The target is a PPOX class F420-dependent enzyme from Actinomycetes, possibly just one domain of it.

Target sequence: MVELNALVRARLAAPNFWHLATVNPDGSPQVTPMWVDVEGDHVMFNTSRGRVKEENLRRDPRVSLSCVAPENPYDRVEIRGRVVRFVEGDEAERCMDRLAKKYVGTDRYEWLVPGEQRVMVLVEPTRVRHVVGVEPFRPGILP

Starting nanobody (VHH), numbered sequentially along the chain: DVQLVESGGGLVQPGGSLRLSCAASESISNINLLAWYRQGPGEQRELVAVILRSGRAFYADSVKGRFTISRDNAKNMVYLLMSNLRPEDTAVYYCNRGTPLPWGQGTQVTVSS

Predicted starting complex, target first:
Amino acid sequence: MVELNALVRARLAAPNFWHLATVNPDGSPQVTPMWVDVEGDHVMFNTSRGRVKEENLRRDPRVSLSCVAPENPYDRVEIRGRVVRFVEGDEAERCMDRLAKKYVGTDRYEWLVPGEQRVMVLVEPTRVRHVVGVEPFRPGILP
Amino acid sequence: DVQLVESGGGLVQPGGSLRLSCAASESISNINLLAWYRQGPGEQRELVAVILRSGRAFYADSVKGRFTISRDNAKNMVYLLMSNLRPEDTAVYYCNRGTPLPWGQGTQVTVSS
């Protein structure tokens, strides 16, 4: 386990979108955008039973997450980690409500699908990179 | 461009307290992440504390429990209340954003008996 410093915790705690990578059965990558937060020393996100990413993580707990700052695409955080806990039931639903409040401002997640089972996922970080400092993108510069 | 100007530093004895101020030239209400950094003699600049637009705050382990960051969006101010100061807290303190703008002059804090 590696420690999450205050800037990385803040990036997770703010309503940023993170791209989550998981490993498919054939070894190919899957990447999707996710709502996230920080819980203690873990990265947290929420998904549903039966989603490709959920099934991938139950089989292979390795994850990678990436986020750029909204105001500077060259301010980026990469987190590599492994899933250490899946949480279901009422706690997972309350977690989804907390995420809905953070990201869209509502007290409850308003897009529940009947029969859908929410899964709260906790990730232990194994590597964290925070890189700031390339020149801003300049229009008209091509390779 | 917002400019951030630090003030409130000084000489204090170990165990003492100071409040640093950071005045912004423009509104900070839309700035998601405001932070205090510090740089001691011969050291790299290090993060001290971060505050989000929501008011949620995060601290370096070396200052947790002793320092408090706050923001006043109406006054365009960021504060760092430092308590139980130690000689190791001696540094120039800088206010900035999560993605730093050019650094200002900072404000010197010296903790010495």
């Amino acid at each position: 386990m590696v420690e999450l410093n205050a800037l990385v915790r803040a990036r997770l705690a703010a309503p940023n979108f993170w791209h989550l990578a998981t490993v498919n059965p054939d070894g190919s990558p899957q990447v999707t955008p996710m709502w996230v937060d920080v819980e203690g020393d873990h990265v947290m996100f929420n998904t549903s039973r039966g989603r490709v990413k959920e099934e991938n993580l139950r089989r292979d707990p390795r994850v990678s997450l990436s986020c750029v700052a909204p105001e500077n695409p060259y301010d980026r955080v990469e987190i590599r980690g492994r899933v250490v806990r899946f949480v279901e039931g009422d706690e997972a639903e309350r977690c989804m409500d907390r995420l809905a409040k953070k990201y869209v401002g509502t007290d409850r997640y308003e897009w529940l699908v009947p029969g859908e089972q929410r899964v709260m996922v906790l990730v232990e970080p194994t590597r964290v990179r925070h890189v700031v400092g390339v020149e801003p993108f300049r229009p008209g510069i091509l390779p | 461009d917002v400019q951030l100007v630090e003030s409130g530093g000084g000489l204090v004895q170990p165990g003492g307290s100071l409040r640093l101020s950071c005045a912004a030239s423009e509104s900070i209400s839309n700035i998601n992440l405001l932070a205090w950094y510090r740089q001691g003699p011969g050291e790299q600049r290090e993060l001290v504390a971060v505050i989000l637009r929501s008011g949620r705050a995060f601290y370096a382990d070396s200052v947790k429990g002793r320092f408090t960051i706050s923001r006043d969006n109406a006054k365009n101010m960021v504060y760092l209340l430092m308590s139980n100061l130690r000689p190791e807290d001696t540094a120039v303190y800088y206010c900035n954003r999560g993605t730093p703008l050019p650094w200002g002059q900072g404000t010197q804090v010296t903790v010495s008996s």

Every structure and every effect on binding described here was computed, and none was measured.

## Candidate 1: Leu52 to Val, Arg56 to Lys

Mutating Leu52 to Val and Arg56 to Lys, both in CDR2, appeared to leave predicted binding about the same. Val52 covered the target's Ala10, Ala13 and Ala14 as leucine had, though the binder's Leu33 lost touch with target Leu7. Arg56 had rested on target Ala13 and formed a salt bridge with target Asp37. Lys56 kept the charge but lost the bridge and only grazed Ala13. The starting design remained the parent.

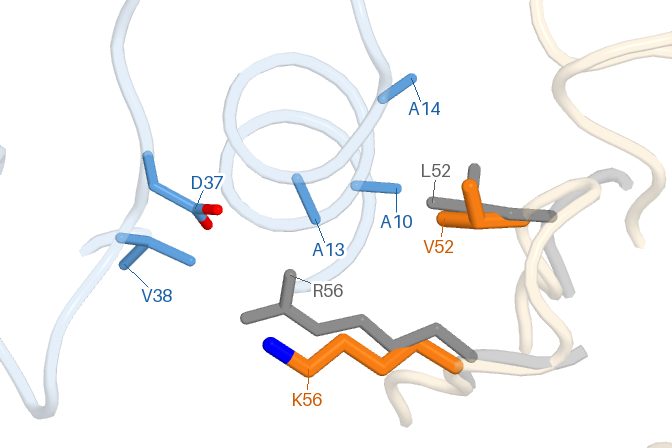
Leu52 to Val and Arg56 to Lys near target Ala10, Ala13, Ala14 and Asp37, with old side chains in gray, new ones in orange and target residues in blue. Each close-up shows one of several predicted models, with close polar atoms joined by dashes; the text goes by what most predictions agree on, which may be fewer bonds.

## Candidate 2: Leu52 to Val

Bearing Leu52 to Val alone, the binder was predicted to bind more strongly. Val52 again sat against target Ala10, Ala13 and Ala14, at the end of a helix, and the binder's Leu33 again let go of target Leu7. With no new contacts to explain the gain, my guess is that the compact valine fitted this flat patch more comfortably. The comparison also suggested that Lys56 had cancelled the benefit in candidate 1. This became the parent.

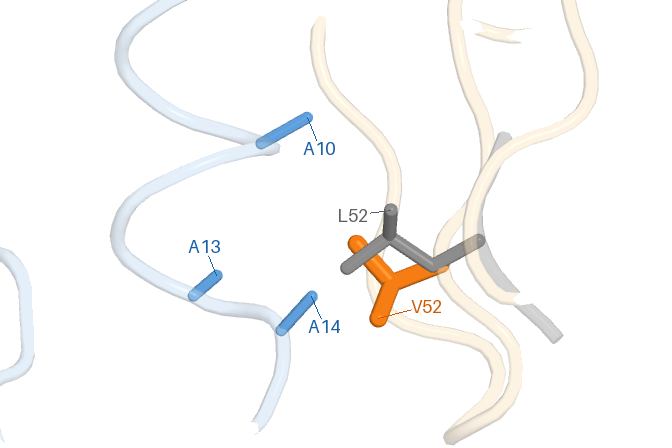
Leu52 to Val beside target Ala10, Ala13 and Ala14.

## Candidate 3: Val50 to Tyr, Arg56 to Ala

For Val50 to Tyr with Arg56 to Ala, the computed result was a large loss relative to the parent. The variant had no reliable placement on the target. In the parent, CDR2's Val50 lay against Ala6, Leu7 and Ala10 of the target helix, where a tyrosine ring may not have had room. Alanine at 56 also could not bridge to target Asp37. Either change could have been responsible, and neither was kept.

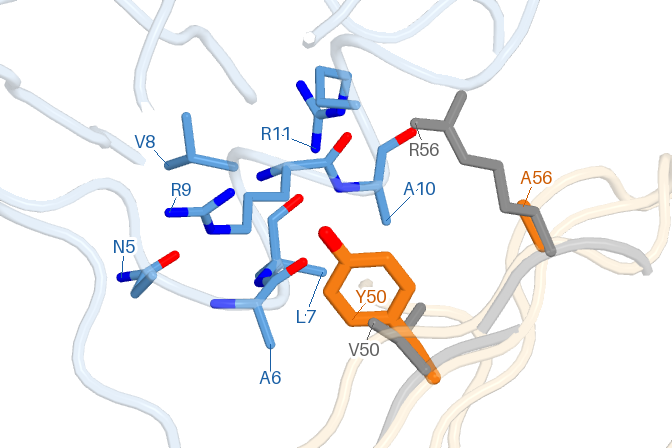
Val50 to Tyr and Arg56 to Ala, laid onto the parent's pose, near target Ala6, Leu7 and Ala10.

## Candidate 4: Gly98 to Pro, Thr99 to Tyr

When Gly98 to Pro and Thr99 to Tyr were introduced in CDR3, the predicted verdict was severe impairment. Gly98 had only brushed target Leu7, Arg11 and Asp75, whereas Pro98 leaned on Leu7. Thr99 had nestled against target Glu71, Asn72 and Asp75, hydrogen bonding to the aspartate. Tyr99 kept Glu71 and Asn72 but lost Asp75 entirely. That lost bond was a plausible cause, although proline could also have strained the loop. The parent stayed.

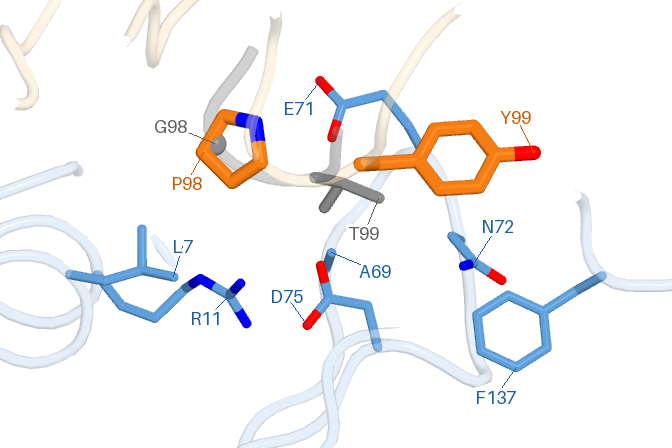
Gly98 to Pro and Thr99 to Tyr near target Leu7, Glu71, Asn72 and Asp75.

## Candidate 5: Val52 to Thr, Phe58 to Trp

The modelled outcome for Val52 to Thr with Phe58 to Trp was a heavy loss against the parent. No trustworthy complex emerged. CDR2's Phe58 had lain across target Ala6, Arg9, Ala10 and Ala13, and tryptophan may have been too wide for that spot. Threonine has valine's shape but would bring a hydroxyl to the nonpolar alanine patch. Their effects could not be separated, and both were dropped.

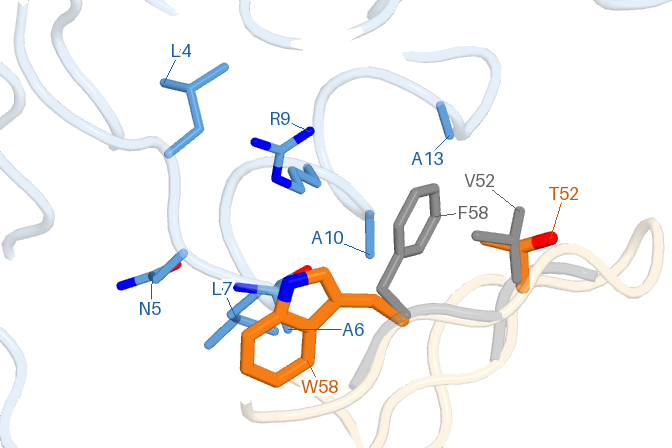
Val52 to Thr and Phe58 to Trp, overlaid on the parent's pose, by target Ala6, Arg9, Ala10 and Ala13.

## Candidate 6: Arg97 to Ser, Gly98 to Ser

Changing Arg97 to Ser and Gly98 to Ser appeared to compromise predicted binding. Arg97 had been in faint contact with target Glu71, while Ser97 touched nothing consistently. Ser98 made a new hydrogen bond to Glu71, but the binder shifted, and its Thr99 came away from target Asn72 and Asp75, losing the bond to the latter. The new bond apparently did not make up for that, so the parent was retained.

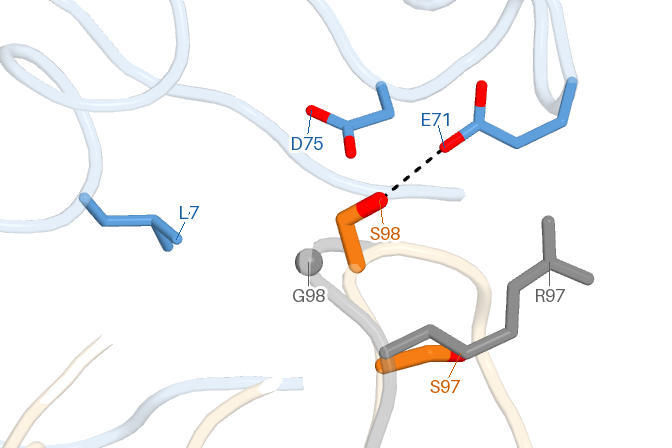
Arg97 to Ser and Gly98 to Ser near target Leu7, Glu71 and Asp75.

## Candidate 7: Arg56 to Asn, Phe58 to Leu

Carrying Arg56 to Asn and Phe58 to Leu, the binder was expected to bind far less strongly. It found no convincing pose. Asparagine is short and neutral, so it could not reproduce the salt bridge to target Asp37, and leucine lacks the flat ring that had covered the target helix from Ala6 to Ala13. Both plausibly weakened CDR2's hold, in unknown proportions. The pair was discarded.

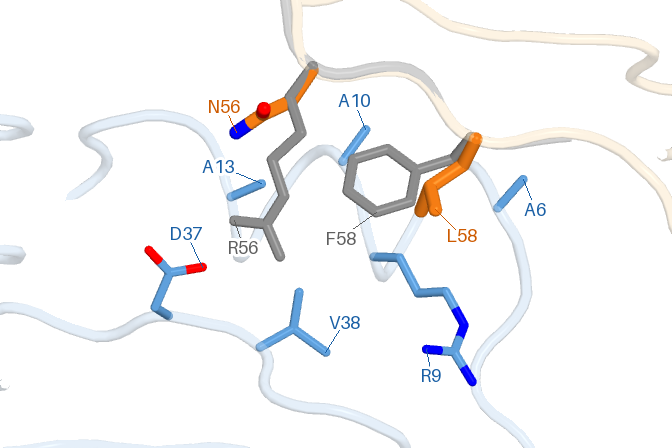
Arg56 to Asn and Phe58 to Leu, placed on the parent's pose, near target Ala6, Arg9, Ala10, Ala13 and Asp37.

## Candidate 8: Leu33 to Phe, Thr99 to Ser

For Leu33 to Phe with Thr99 to Ser, the prediction was a steep drop from the parent. The binder's position was too uncertain to read contacts from. CDR1's Leu33 had touched target Ala10, where a rigid ring might crowd the helix. Ser99 kept a hydroxyl but gave up the methyl group that may have helped seat threonine by target Asn72 and Asp75. Neither was tested alone or carried forward.

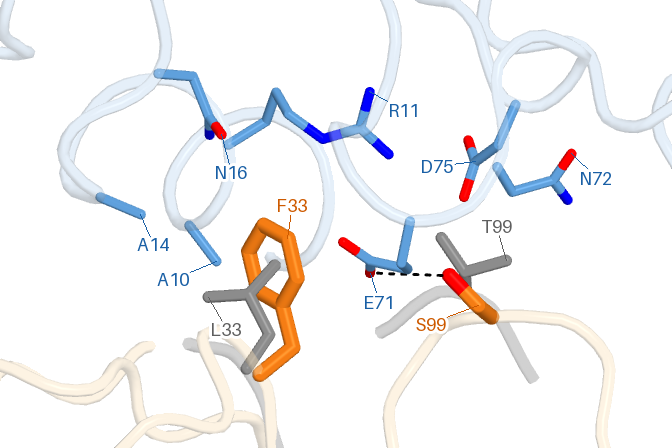
Leu33 to Phe and Thr99 to Ser with target Ala10, Ala14, Glu71, Asn72 and Asp75.

## Candidate 9: Ser29 to Ala, Pro100 to Ala

With Ser29 to Ala in CDR1 and Pro100 to Ala in CDR3, the computed verdict was improvement. Position 29 had no stable contact before or after, but Ala100 reached target Glu71, which proline had not. The pose shifted, and the binder's Thr99 gained backbone and side-chain hydrogen bonds to target Asn72 while giving up its packing on Glu71. The binder's Asn32 picked up target Ala14, and its Val50 left target Ala6 and Leu7.

Removing proline may have freed CDR3 to settle against the target loop, though Ala29 could have contributed. Both mutations went into the new parent.

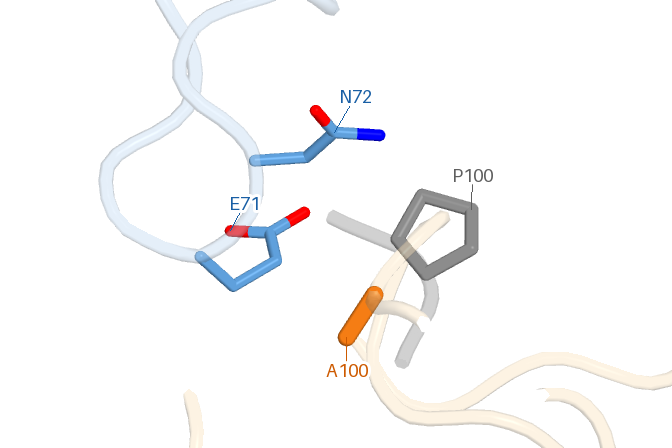
Pro100 to Ala by target Glu71 and Asn72, with the old binder laid onto the new pose.

## Candidate 10: Leu33 to Ile, Thr99 to Tyr

Relative to the parent, Leu33 to Ile with Thr99 to Tyr came out as a large predicted loss. Ile33 widened leucine's contact with target Ala10 to include Arg11 and Ala14, and the binder's Val50 regained target Ala6 and Leu7. Tyr99, however, abandoned threonine's hydrogen bonds to target Glu71, Asn72 and Asp75 and lay against target Leu7, His130 and Val132. The binder's Ala100 also lost Glu71. The extra nonpolar contact seemed a poor trade for the polar network, and the parent stayed.

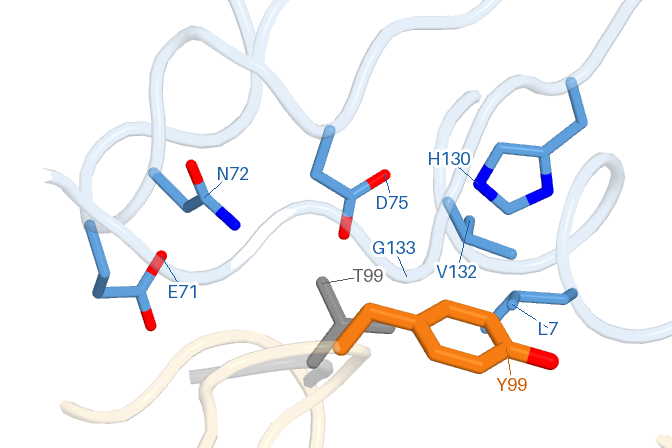
Thr99 to Tyr among target Leu7, Glu71, Asn72, Asp75, His130 and Val132.

## Candidate 11: Thr99 to Tyr

On its own, Thr99 to Tyr appeared to damage predicted binding badly. This time the ring stayed against target Glu71, Asn72 and Asp75 but made none of threonine's hydrogen bonds. Again the binder's Ala100 lost Glu71 and its Val50 regained target Ala6 and Leu7. Tyrosine was thus sufficient for a loss like those of candidates 4 and 10, probably because its hydroxyl sits too far from the backbone to stand in for threonine's. Thr99 was kept.

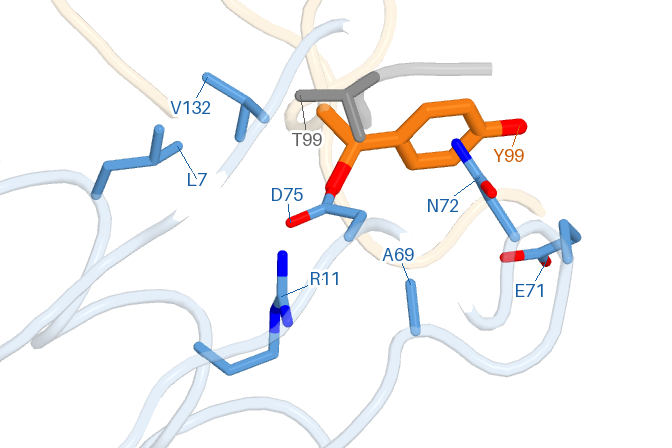
Thr99 to Tyr near target Glu71, Asn72, Asp75 and Val132.

## Candidate 12: Arg53 to Tyr

Bearing Arg53 to Tyr in CDR2, the binder was modelled to bind with roughly unchanged strength. Arginine had only skimmed target Pro15 and Lys102. Tyrosine settled on target Ala14 and Pro15, in the loop following the helix, but the binder's Asn32 lost Ala14. It looked like one contact replacing another at a tolerant edge of the interface, and the mutation was not adopted.

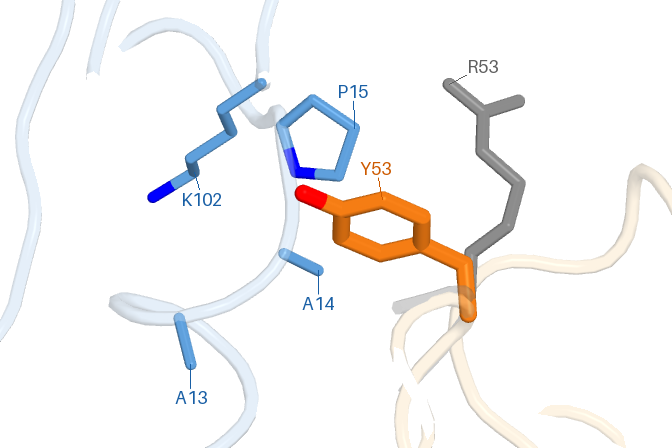
Arg53 to Tyr near target Ala13, Ala14, Pro15 and Lys102.

## Candidate 13: Leu33 to Ile, Ser54 to Asp

For Leu33 to Ile with Ser54 to Asp, the computed result was a gain over the parent. Ile33 kept target Ala10 and added Ala14, which the binder's Asn32 gave up. CDR2's Ser54 had made no steady contact, and Asp54 only grazed target Ala13. Nearby, the binder's Val50 gained target Ala6, its Val52 gained Ala13, and its Arg56 hydrogen bonded to the Ala13 backbone.

CDR1 and CDR2 seemed to sit more snugly on the helix, but the credit could not be divided between the mutations. This became the parent.

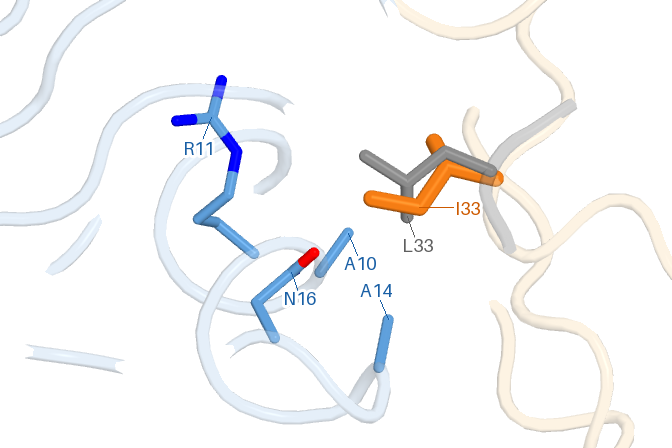
Leu33 to Ile beside target Ala10, Arg11, Ala14 and Asn16.

## Candidate 14: Tyr59 to Phe, Leu101 to Tyr

When Tyr59 to Phe and Leu101 to Tyr were introduced, the predicted verdict was essentially no change. CDR2 position 59 was marginal to target Ala6 with or without its hydroxyl. In CDR3, Tyr101 reached target Glu71 where leucine had no lasting contact, while Thr99 lost its backbone bond to target Asn72 and its packing on Asp75. These effects may have offset each other, and the parent was unchanged.

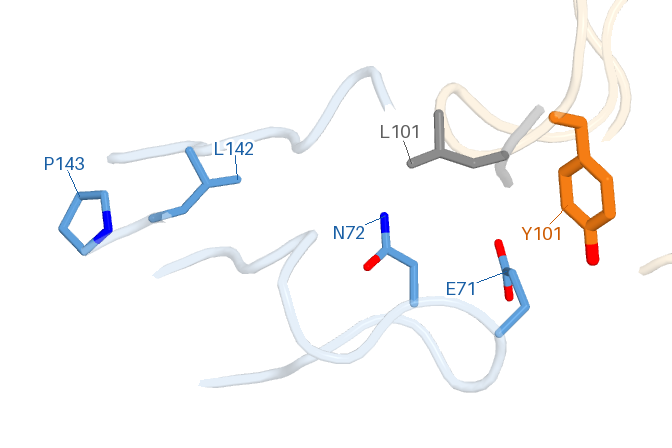
Leu101 to Tyr near target Glu71, Asn72, Leu142 and Pro143.

## Candidate 15: Phe58 to Pro

The modelled outcome for Phe58 to Pro was a major loss against the parent. Phenylalanine had spanned target Ala6, Arg9, Ala10 and Ala13, whereas proline reached only Ala6. Proline also lacks a backbone NH and may have distorted this part of CDR2. This single mutation supported the idea that the ring was a main anchor on the helix, and Phe58 stayed.

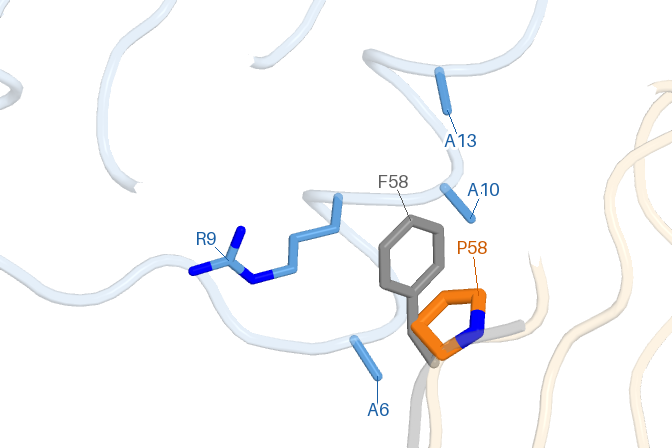
Phe58 to Pro against target Ala6, Arg9, Ala10 and Ala13.

## Candidate 16: Val52 to Leu

Reverting Val52 to Leu appeared to weaken predicted binding sharply. Leucine kept target Ala10 and Ala13 but missed Ala14. The direction agreed with candidate 2, though so small a contact change hardly explained the size. Perhaps the interface, as remodelled since then, had even less room for the longer side chain. Valine was retained.

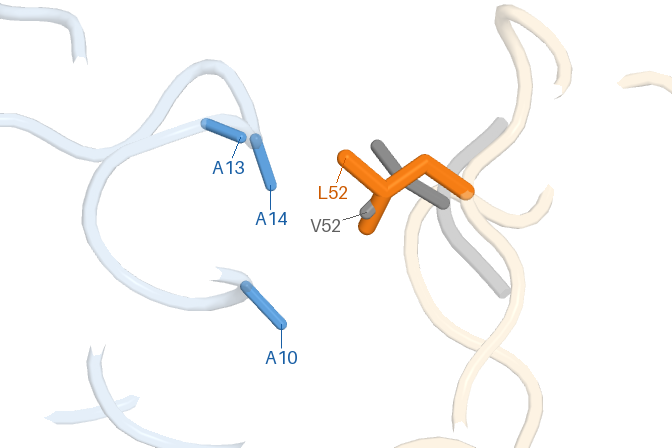
Val52 to Leu beside target Ala10, Ala13 and Ala14.

## Candidate 17: Arg97 to Gly, Gly98 to Tyr

With Arg97 to Gly and Gly98 to Tyr, the binder was predicted to bind much less strongly. Gly97 lost arginine's contact with target Glu71. Where Gly98 had just brushed Glu71, Tyr98 pressed against target Leu7, Arg11, Asp75 and His130, hydrogen bonding to Arg11 and His130. But the pose moved, and the binder's Thr99 lost its bonds to target Asn72 and its packing on Asp75. As in candidate 6, new contacts at 98 apparently could not compensate for a displaced Thr99. The parent stayed.

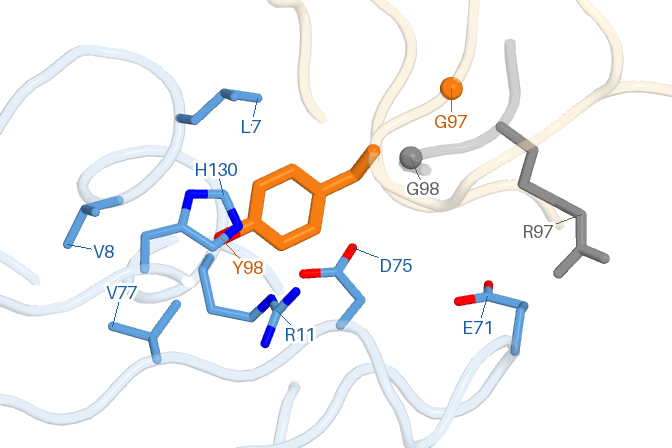
Arg97 to Gly and Gly98 to Tyr near target Leu7, Arg11, Glu71, Asp75 and His130.

## What the predictions favored

The best design overall was candidate 13, carrying Ser29 to Ala, Leu33 to Ile, Leu52 to Val, Ser54 to Asp and Pro100 to Ala. It was predicted to bind far better than the starting nanobody, with a confidently modelled interface.

Final sequence: DVQLVESGGGLVQPGGSLRLSCAASESIANINILAWYRQGPGEQRELVAVIVRDGRAFYADSVKGRFTISRDNAKNMVYLLMSNLRPEDTAVYYCNRGTALPWGQGTQVTVSS

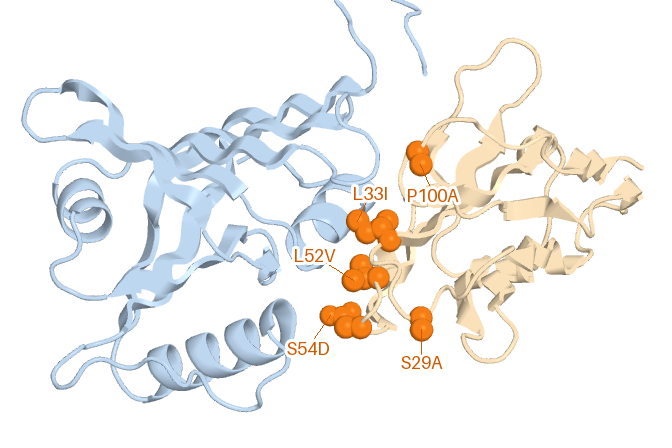
The final complex, with the target in pale blue, the binder in pale orange and side chains that differ from the start as orange spheres.

Along the target's alanine-rich stretch from Ala6 to Ala14, the predictions favored compact, branched hydrophobic residues: the binder's Ile33, Val50 and Val52, with framework Leu47 on target Ala6 and Leu7. The binder's Phe58 supplied a flat ring across the helix. Arginine was preferred at 56, where it reached both target Asp37 and the Ala13 backbone.

At the target's polar patch of Glu71, Asn72 and Asp75, the favored arrangement was the binder's Thr99, hydrogen bonded to Asn72 and Asp75, with Arg97 and Ala100 against Glu71 and glycine left at 98. Binder positions 53, 59 and 101 seemed tolerant of the changes tried.

The clearest things to avoid were leucine at 52, proline at 58 and tyrosine at 99. Aromatics at 33 or 50, tryptophan or leucine at 58, and replacements at 97 and 98 also fared poorly, though only in paired mutations. Overall, the predictions favored a close fit to the helix and a well-seated Thr99 over bulkier side chains that merely touched more of the target.